Q: A glutamate lies among other charged residues on a helix of our target, glutathione S-transferase TCHQD from Arabidopsis thaliana. The binder is a nanobody, and numbering is sequential along each chain.

Target: MQLYHHPYSIDSQRVRLALEEKGIDYTSYHVNPITGKHMDPSFFRMNPNAKLPVFRNGSHIILDTIEIIEYLERIAEVSSGIEDATFNREVVEWMRKIREWESKLFTLAHIPDNRRLYVSKFLRMVVIARMAESPDLASAYHRKLREAYDTEDKLKDPGALRRSKDHLLRLLDEVETKLEGTTYLAGNEFSMADVMLIPVLARLSLLDLEEEYISSRKNLAEYWALVRRRPSYKKVIGRYFNGWRKYATLVKTWMFVRVRSLLRKY

Starting nanobody: QVQLQESGGGLVQPGGSLRLSCAASGFTFSRYAMSWVRQAPGEGREWVSSISGSGGSTYYADSVKGRFTIARDNVKNTLYLLMDSLKSDDTAVYYCARDYRYSGSYDEYFDYWGQGTQVTVSS

Backbone model:
């Protein structure tokens, strides 16, 4: 089983947490979306939405995070002969609800404008270059280019940013209320609903927003402390949020973007 | 020698249906993901749909989702595109394409294409 992902991608973290919690072995391939590697023609043909993660089991390729998790549930069921009672309707409803929050706009709004615009311009130039180089994919690249401009427009719209924040606040309030009665999001046992939520909380931690969004909610704060002790969290997320790896990734990514921009080799 | 040959195109009225076929030879068909790509007159190529080598995973462009169905028969070495509820915007040459990758390589892209089959949707 193969996973094409990036350690700082929310959906990549979701799939990796699911794999680790189920004890499923997989081969990890890193694809850095800030460098535009996910737009390379070979990757784009397999993954026309140019999104991470990409899951592969032999010839079986799955692109949607919830579909990947449902596939992993089926594999685990076949291996054990036992349905997982913790993967039920409430879990699926939480997974869909959590996925509806758009983390990209929220994340970009918390990055300094000069860095955000520099990276955004670089990625648009990568897409334009790929359109010119691969005429057979031009329509799909054009769609990605329009998505990039739409994102830039949303970042200029204070109403869109406020709605994204309000959505997150409502989601976290709902989670806070649920956690009053249960240890984990969908009950007293860890489930795939937690796998969907944990990377959201990790993103808030990465953006230095824990106090505003997590610590202000007693039950959520206790939950956050609890789930960070899990081996899956430490391996998938905690390892990459510590010092050296985080700084090495930032330096490597920035150097790549700077060099490619200066050389106009997108 | 790898060969891909499309068939089943034609003229159809809006709301009509067509089934495209792509006969594959010269390689182990079941080991490769396959795609349909279309090109309207005077436009660039547009990805339409993809299917895994086993047929277990299918993917669709938003413009065709719910109307088109990709399928494969690994015994007959044939790829299919079932097109329902056709619109004038679906008028294009449809190409069958092979994903060049063997086991786990993502440095490659579609390496072989068919000649294409014309689909025309007009009243």
């Amino acid at each position: 089983m193969q996973l094409y992902h990036h350690p700082y991608s929310i959906d990549s973290q979701r799939v990796r947490l699911a794999l680790e919690e189920k004890g499923i072995d997989y081969t990890s391939y890193h694809v850095n979306p800030i460098t535009g590697k996910h737009m390379d023609p070979s990757f784009f043909r397999m993954n026309p939405n140019a999104k991470l993660p990409v899951f592969r089991n032999g010839s079986h390729i799955i692109l949607d995070t919830i579909e990947i998790i449902e596939y992993l549930e089926r594999i685990a069921e076949v291996s054990s002969g036992i349905e997982d009672a913790t993967f039920n309707r409430e879990v699926v409803e939480w997974m869909r609800k959590i996925r509806e929050w758009e983390s990209k706009l929220f994340t970009l709004a918390h990055i300094p404008d000069n860095r955000r615009l520099y990276v955004s311009k670089f990625l648009r130039m990568v897409v334009i270059a790929r359109m010119a180089e691969s005429p057979d994919l031009a329509s799909a690249y054009h769609r990605k280019l329009r998505e990039a401009y739409d994102t830039e427009d949303k970042l200029k719209d204070p109403g869109a940013l406020r709605r994204s924040k309000d959505h997150l606040l409502r989601l976290l309030d709902e989670v806070e209320t649920k956690l009053e009665g249960t240890t984990y999001l969908a009950g007293n046992e860890f489930s795939m609903a937690d796998v969907m939520l944990i990377p959201v909380l990790a993103r808030l931690s990465l953006l230095d927003l824990e106090e505003e969004y997590i610590s202000s909610r007693k039950n959520l704060a206790e939950y956050w402390a609890l789930v960070r002790r899990r081996p899956s969290y430490k391996k998938v997320i905690g390892r990459y949020f510590n010092g050296w790896r985080k700084y090495a990734t930032l330096v490597k990514t920035w150097m790549f973007v700077r060099v490619r921009s200066l050389l106009r080799k997108y | 020698q790898v060969q891909l040959q499309e068939s089943g195109g034609g003229l159809v009225q809006p709301g009509g249906s067509l089934r495209l076929s792509c006969a594959a030879s010269g390689f182990t068909f079941s080991r490769y993901a396959m795609s349909w790509v279309r090109q309207a007159p005077g436009e660039g190529r547009e990805w339409v749909s993809s299917i895994s080598g086993s047929g277990g995973s299918t993917y669709y462009a938003d413009s065709v989702k719910g109307r088109f169905t990709i399928a494969r028969d690994n015994v007959k070495n044939t790829l299919y595109l079932l097109m329902d509820s056709l619109k004038s915007d679906d008028t294009a040459v449809y190409y069958c394409a092979r994903d060049y990758r063997y086991s786990g390589s993502y440095d490659e892209y579609f390496d072989y294409w068919g000649q294409g089959t014309q689909v025309t949707v007009s009243s």

How certain are the answers?

A: Both the structures and the binding effects are computed, not measured, and may be mistaken.

Q: How does the design with arginine 31 to serine and glycine 53 to serine compare with the start?

A: Its predicted binding is equally poor. Neither the start nor this CDR1 and CDR2 variant has a reliable pose. The start remains the template, the best design so far, on which substitutions are made.

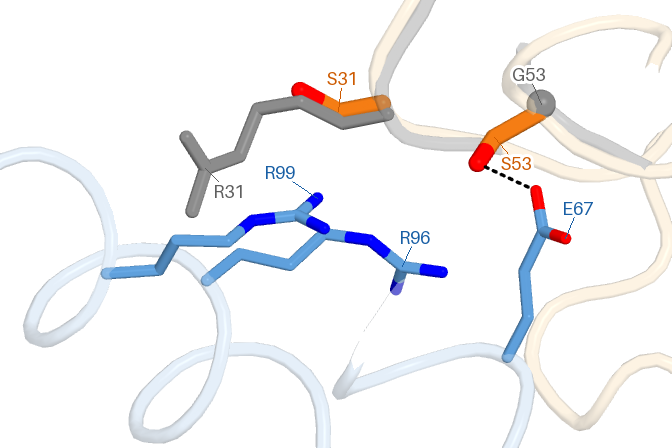
Arginine 31 to serine and glycine 53 to serine, with old side chains gray, new ones orange, and target Glu67, Arg96 and Arg99 blue. Throughout, dashed lines are the polar contacts of just the one model drawn; only those that persist from model to model count as bonds in the text.

Q: Would tyrosine 59 to leucine with tyrosine 109 to tryptophan outcompete the template?

A: Plausibly not; the predictions are evenly matched. Removing a ring in CDR2 and enlarging one in CDR3 leaves the placement uncertain.

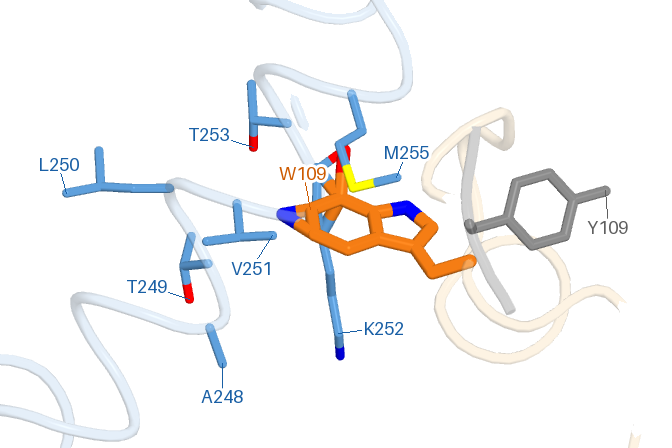
Tyrosine 109 to tryptophan, with target residues including Leu250, Val251 and Lys252.

Q: Does the nanobody bind better with tyrosine 59 to leucine and tyrosine 106 to lysine?

A: No, about the same, as modelled. Added positive charge in CDR3 brings no dependable pose.

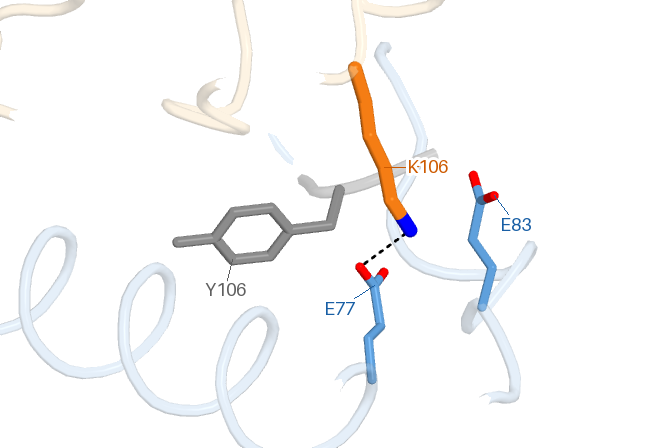
Tyrosine 106 to lysine, with target Glu77 and Glu83.

Q: Is arginine 31 to serine with tyrosine 102 to tryptophan better, worse or the same?

A: The same, by prediction. With the larger CDR3 ring there is still no clear interface, and the template stays.

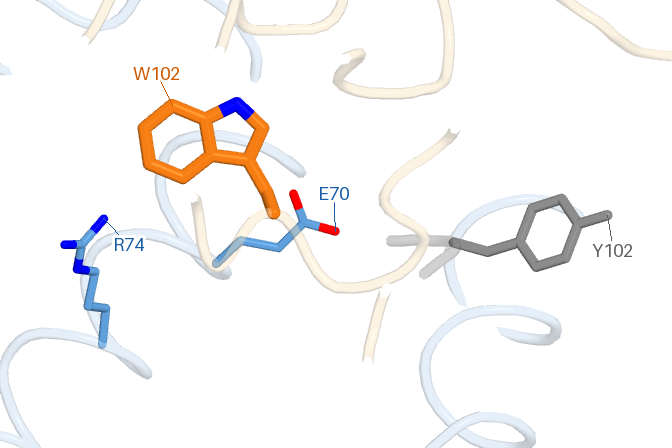
Tyrosine 102 to tryptophan, with target Glu70 and Arg74.

Q: How does arginine 31 to serine with serine 103 to threonine compare?

A: Predicted binding is just as poor, though this design becomes the template. CDR1 loses a charge and CDR3 gains a methyl group, without a settled pose.

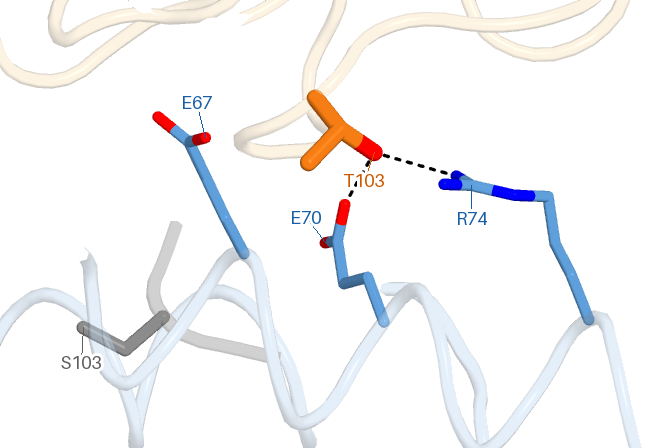
Serine 103 to threonine, with target Glu67, Glu70 and Arg74.

Q: Would serine 57 to tyrosine with threonine 103 to serine outcompete that template?

A: Plausibly not; they are computed to be equally poor. With a new ring in CDR2, the position stays unresolved. Neither substitution is kept.

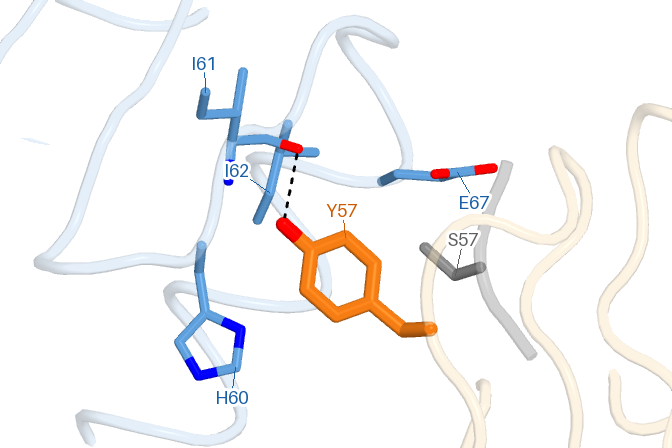
Serine 57 to tyrosine, with target His60, Ile62 and Glu67.

Q: Does it bind better with tyrosine 100 to tryptophan and threonine 103 to serine?

A: Yes, far better in the prediction, and both carry forward. A defined interface appears around CDR3. Trp100 rests against target Asn88, Arg89 and Val92 and has a backbone hydrogen bond with Arg96. Ser103 touches and hydrogen-bonds to target Glu70. The broad indole plausibly suits the valine and the arginine's hydrocarbon stem. Ser103 is not sufficient in earlier designs, but may contribute here.

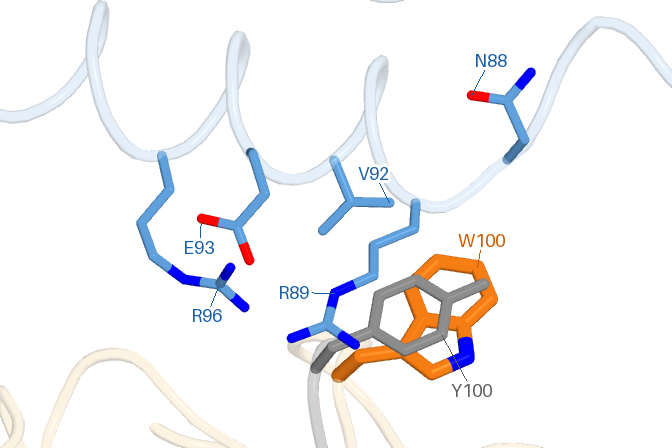
Tyrosine 100 to tryptophan, with target Asn88, Arg89, Val92 and Arg96.

Q: Is serine 54 to tyrosine with tryptophan 100 to tyrosine better, worse or the same?

A: Far worse, as predicted, so the template stays. The pose becomes unreliable. In CDR2, Ser54 hydrogen-bonds to target Glu67, where a ring may not fit, but the indole is removed too, so the cause is unresolved.

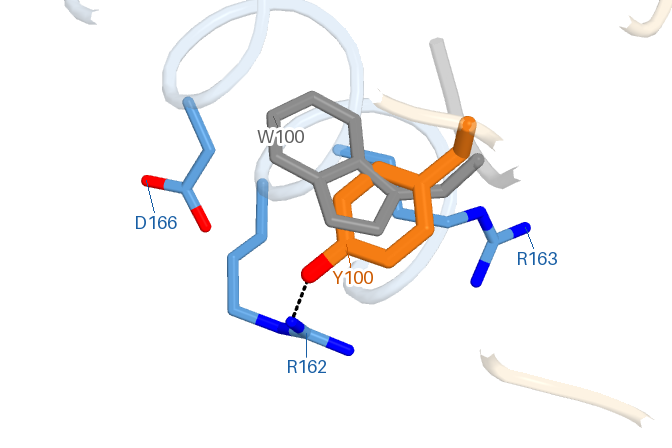
Tryptophan 100 to tyrosine, with target Arg162, Arg163 and Asp166.

Q: How does tryptophan 100 to isoleucine with tyrosine 102 to glutamate compare?

A: It falls far short in predicted affinity, has no trustworthy pose, and is dropped. The template's Tyr102 lies against target Asp64, Ile66 and Glu67. That acidic patch might repel glutamate, and both positions lose aromatic surface.

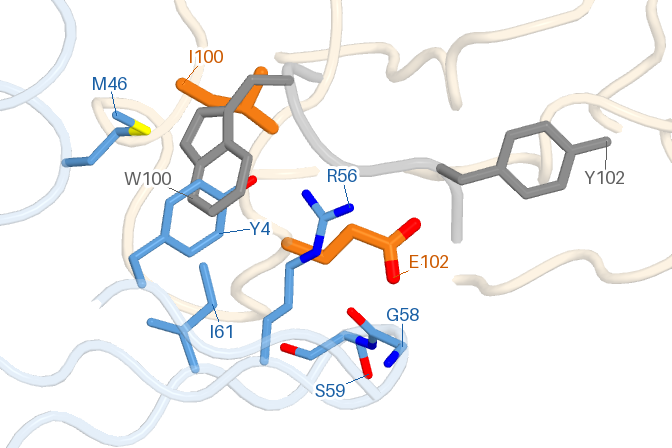
Tyrosine 102 to glutamate and tryptophan 100 to isoleucine, with target Tyr4, Met46 and Arg56.

Q: Would aspartate 107 to lysine with tyrosine 109 to glutamate outcompete the template?

A: Yes, it is predicted to, and it becomes the template. Neither original CDR3 residue holds a steady contact, nor does Glu109, but Lys107 forms salt bridges with target Glu77 and Glu83. Charge matching is a plausible explanation. Elsewhere, binder Arg98 is no longer close to the like-charged target Arg89, while Ser52 loses its hydrogen bond to target Glu67.

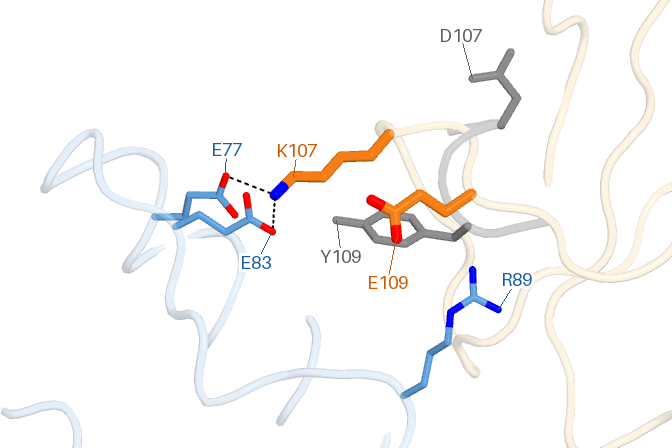
Aspartate 107 to lysine and tyrosine 109 to glutamate, with target Glu77, Glu83 and Arg89.

Q: Does it bind better with glycine 53 to serine, tryptophan 100 to tyrosine, serine 105 to tryptophan, glutamate 108 to proline and glutamate 109 to tyrosine?

A: Yes, modelled binding improves, and all five are kept. Previously uninvolved positions engage: Ser53 hydrogen-bonds to target Glu67, and Trp105 lies against target Tyr71 and Arg74. Binder Ser52 and Ser54 also gain bonds to that glutamate, while Ser57 loses one. Tyr100 keeps target Arg89 and Val92 but gives up Asn88, so tyrosine is tolerated here. Tyr109 grazes target Ala85, and Pro108 has no lasting contact. No substitution can be credited alone.

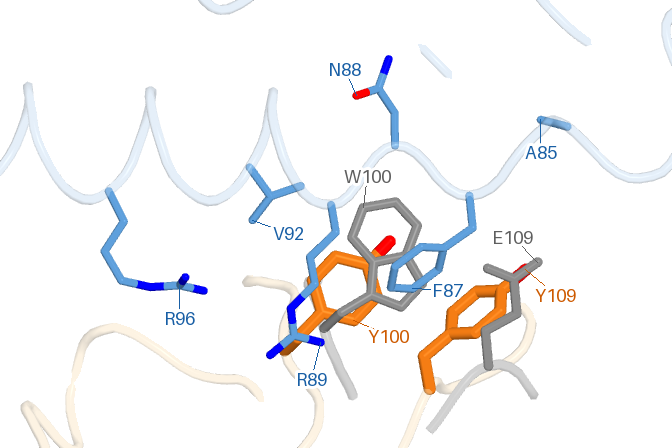
Tryptophan 100 to tyrosine and glutamate 109 to tyrosine, with target Ala85, Arg89 and Val92.

Q: Is serine 35 to asparagine with tyrosine 112 to serine better, worse or the same?

A: Probably worse, by prediction, and it is set aside. Neither position, in CDR1 and CDR3 respectively, steadily touches the target before or after. Yet Tyr102 loses target Val92, and Asp111 loses its salt bridge to target Arg89, suggesting an indirect effect.

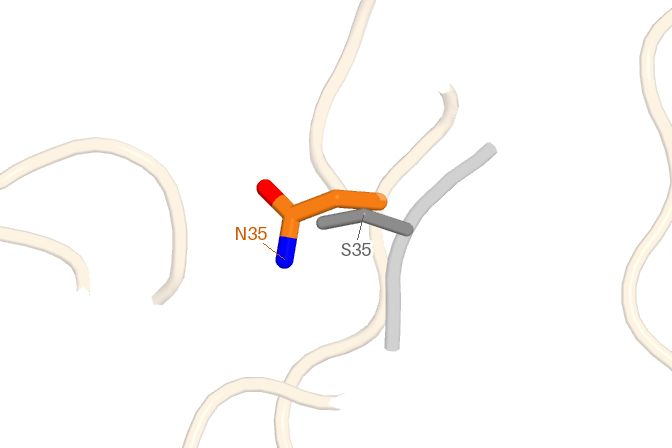
Serine 35 to asparagine, with no target residue near enough to draw.

Q: How does tyrosine 112 to serine alone compare?

A: It falls short of the template in predicted affinity and is not kept. Position 112 still has no steady contact, but Tyr102 and Ser103 lose packing against target Val92 and Glu70, respectively. The ring may support this version of the loop.

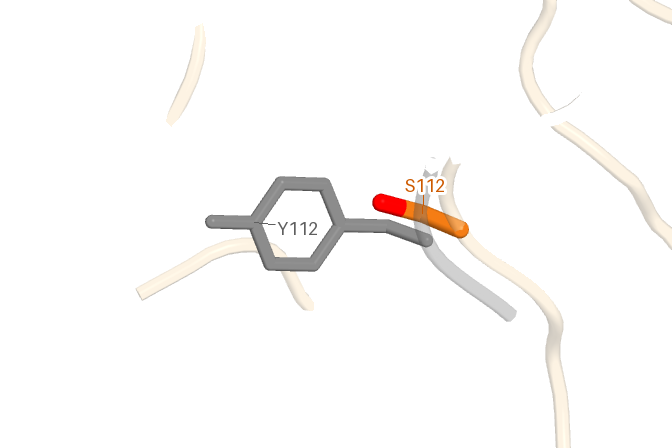
Tyrosine 112 to serine, with no target residue near enough to draw.

Q: Would serine 35 to asparagine with tyrosine 100 to tryptophan outcompete the template?

A: Yes, it is expected to, and both carry forward. Trp100 regains target Asn88, consistent with a larger ring covering more surface. Binder Arg101 gains packing against target Glu70, and Lys107 a salt bridge to target Glu77, though Ser103 packs less. Asn35 has no steady contact but could help indirectly.

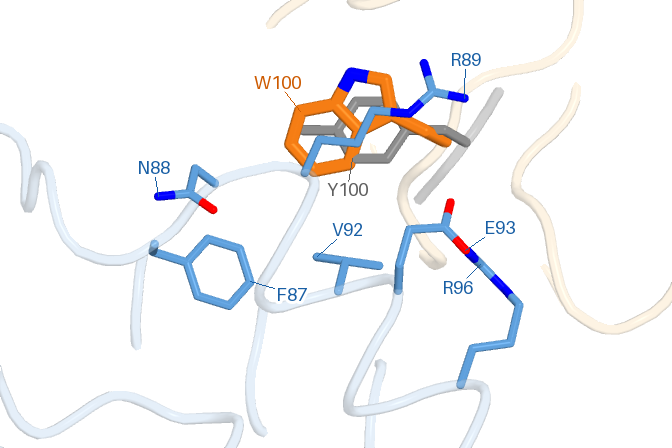
Tyrosine 100 to tryptophan, with target Phe87, Asn88, Arg89 and Val92.

Q: Does it bind better with serine 52 to lysine, tryptophan 100 to glutamate, tyrosine 102 to asparagine and serine 103 to threonine?

A: No, far worse as computed, with no credible pose, so the template stands. Two rings covering target Val92 become smaller and more polar, and serines bonded to target Glu67 and Glu70 become bulkier. Any of these could matter.

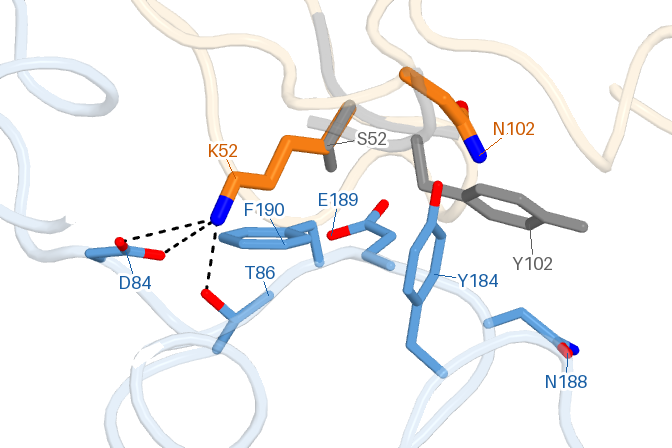
Tyrosine 102 to asparagine and serine 52 to lysine, with target Asp84, Tyr184 and Glu189.

Q: Is arginine 101 to isoleucine, with glycine 104 to asparagine and tryptophan 105 to methionine, better, worse or the same?

A: Far worse in the prediction, and it is discarded. In the template, Arg101 leans on target Glu70, Gly104 brushes it, and Trp105 now only skims target Arg74. These modest contacts do not readily explain why the pose becomes uncertain.

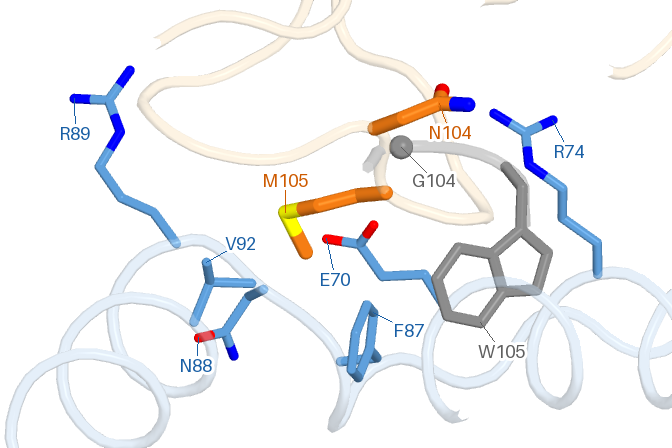
Tryptophan 105 to methionine and glycine 104 to asparagine, with target Glu70, Arg74 and Phe87.

Q: How does serine 31 to threonine, with glycine 104 to serine and tyrosine 112 to serine, compare?

A: Its modelled binding falls short, so the template stays. Thr31 keeps serine's contacts with target Arg96 and adds a hydrogen bond. However, positions 101 and 104 lose touch with target Glu70, and Lys107 loses target Glu77. Ser112, unfavorable alone earlier, may contribute.

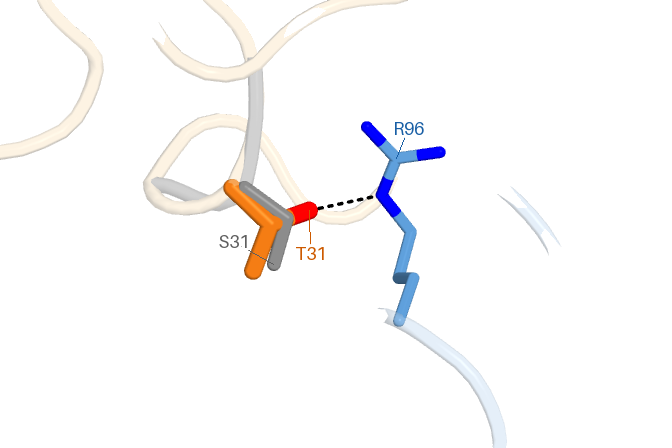
Serine 31 to threonine, with target Arg96.

Q: Would serine 57 to threonine, glycine 104 to serine, tryptophan 105 to tyrosine, tyrosine 106 to tryptophan and tyrosine 112 to serine together outcompete the template?

A: Yes, the prediction favors them, and all are kept. Where Tyr106 rests only on target Arg74, Trp106 also covers Glu70, Glu73, Glu77, Thr86 and Phe87, hydrogen-bonding to Glu77. Tyr105 settles against target Glu70, Tyr71 and Arg74. Thr57, like serine, just grazes target His60, while Ser104 and Ser112 make no steady contact. The wider aromatic packing plausibly outweighs the loss of Lys107's salt bridges and Arg101's packing, though no substitution is isolated.

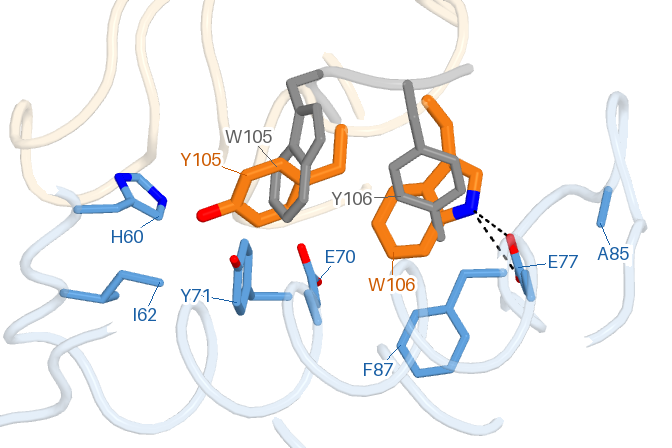
Tyrosine 106 to tryptophan and tryptophan 105 to tyrosine, with target Glu70, Tyr71, Glu77 and Phe87.

Q: Which design is best overall?

A: That one, with a confidently modelled interface and far better predicted binding than the start.

Its sequence: QVQLQESGGGLVQPGGSLRLSCAASGFTFSSYAMNWVRQAPGEGREWVSSISSSGGTTYYADSVKGRFTIARDNVKNTLYLLMDSLKSDDTAVYYCARDWRYSSYWKPYFDSWGQGTQVTVSS

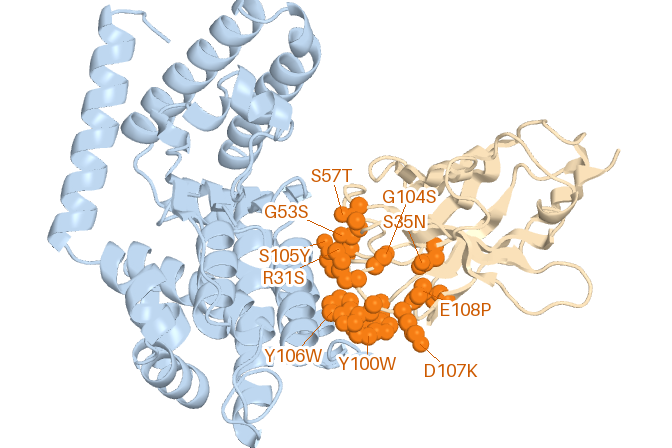
The final complex, with the target pale blue, the binder pale orange, and side chains that differ from the start as orange spheres.

Q: What does this target want from a binder?

A: The predictions favor an aromatic CDR3: Trp100 against target Phe87, Asn88, Arg89 and Val92, with tyrosine workable in some settings; Tyr102 against target Ile66, Val92 and Arg96; and Tyr105 and Trp106 around target Glu70 and Arg74.

They also favor small hydrogen-bonding residues, with serines 52 to 54 at target Glu67, Ser103 at target Glu70, and Ser31 beside Tyr32 at target Arg96. Binder Asp111 pairs with target Arg89.

They disfavor designs that replace the rings at 100, 102 or 105 with nonaromatic side chains, or put bulky residues at 52 or 54, although that evidence comes from combined substitutions. Serine at 112 is disfavored alone, so its presence in the best design is no reason to copy it.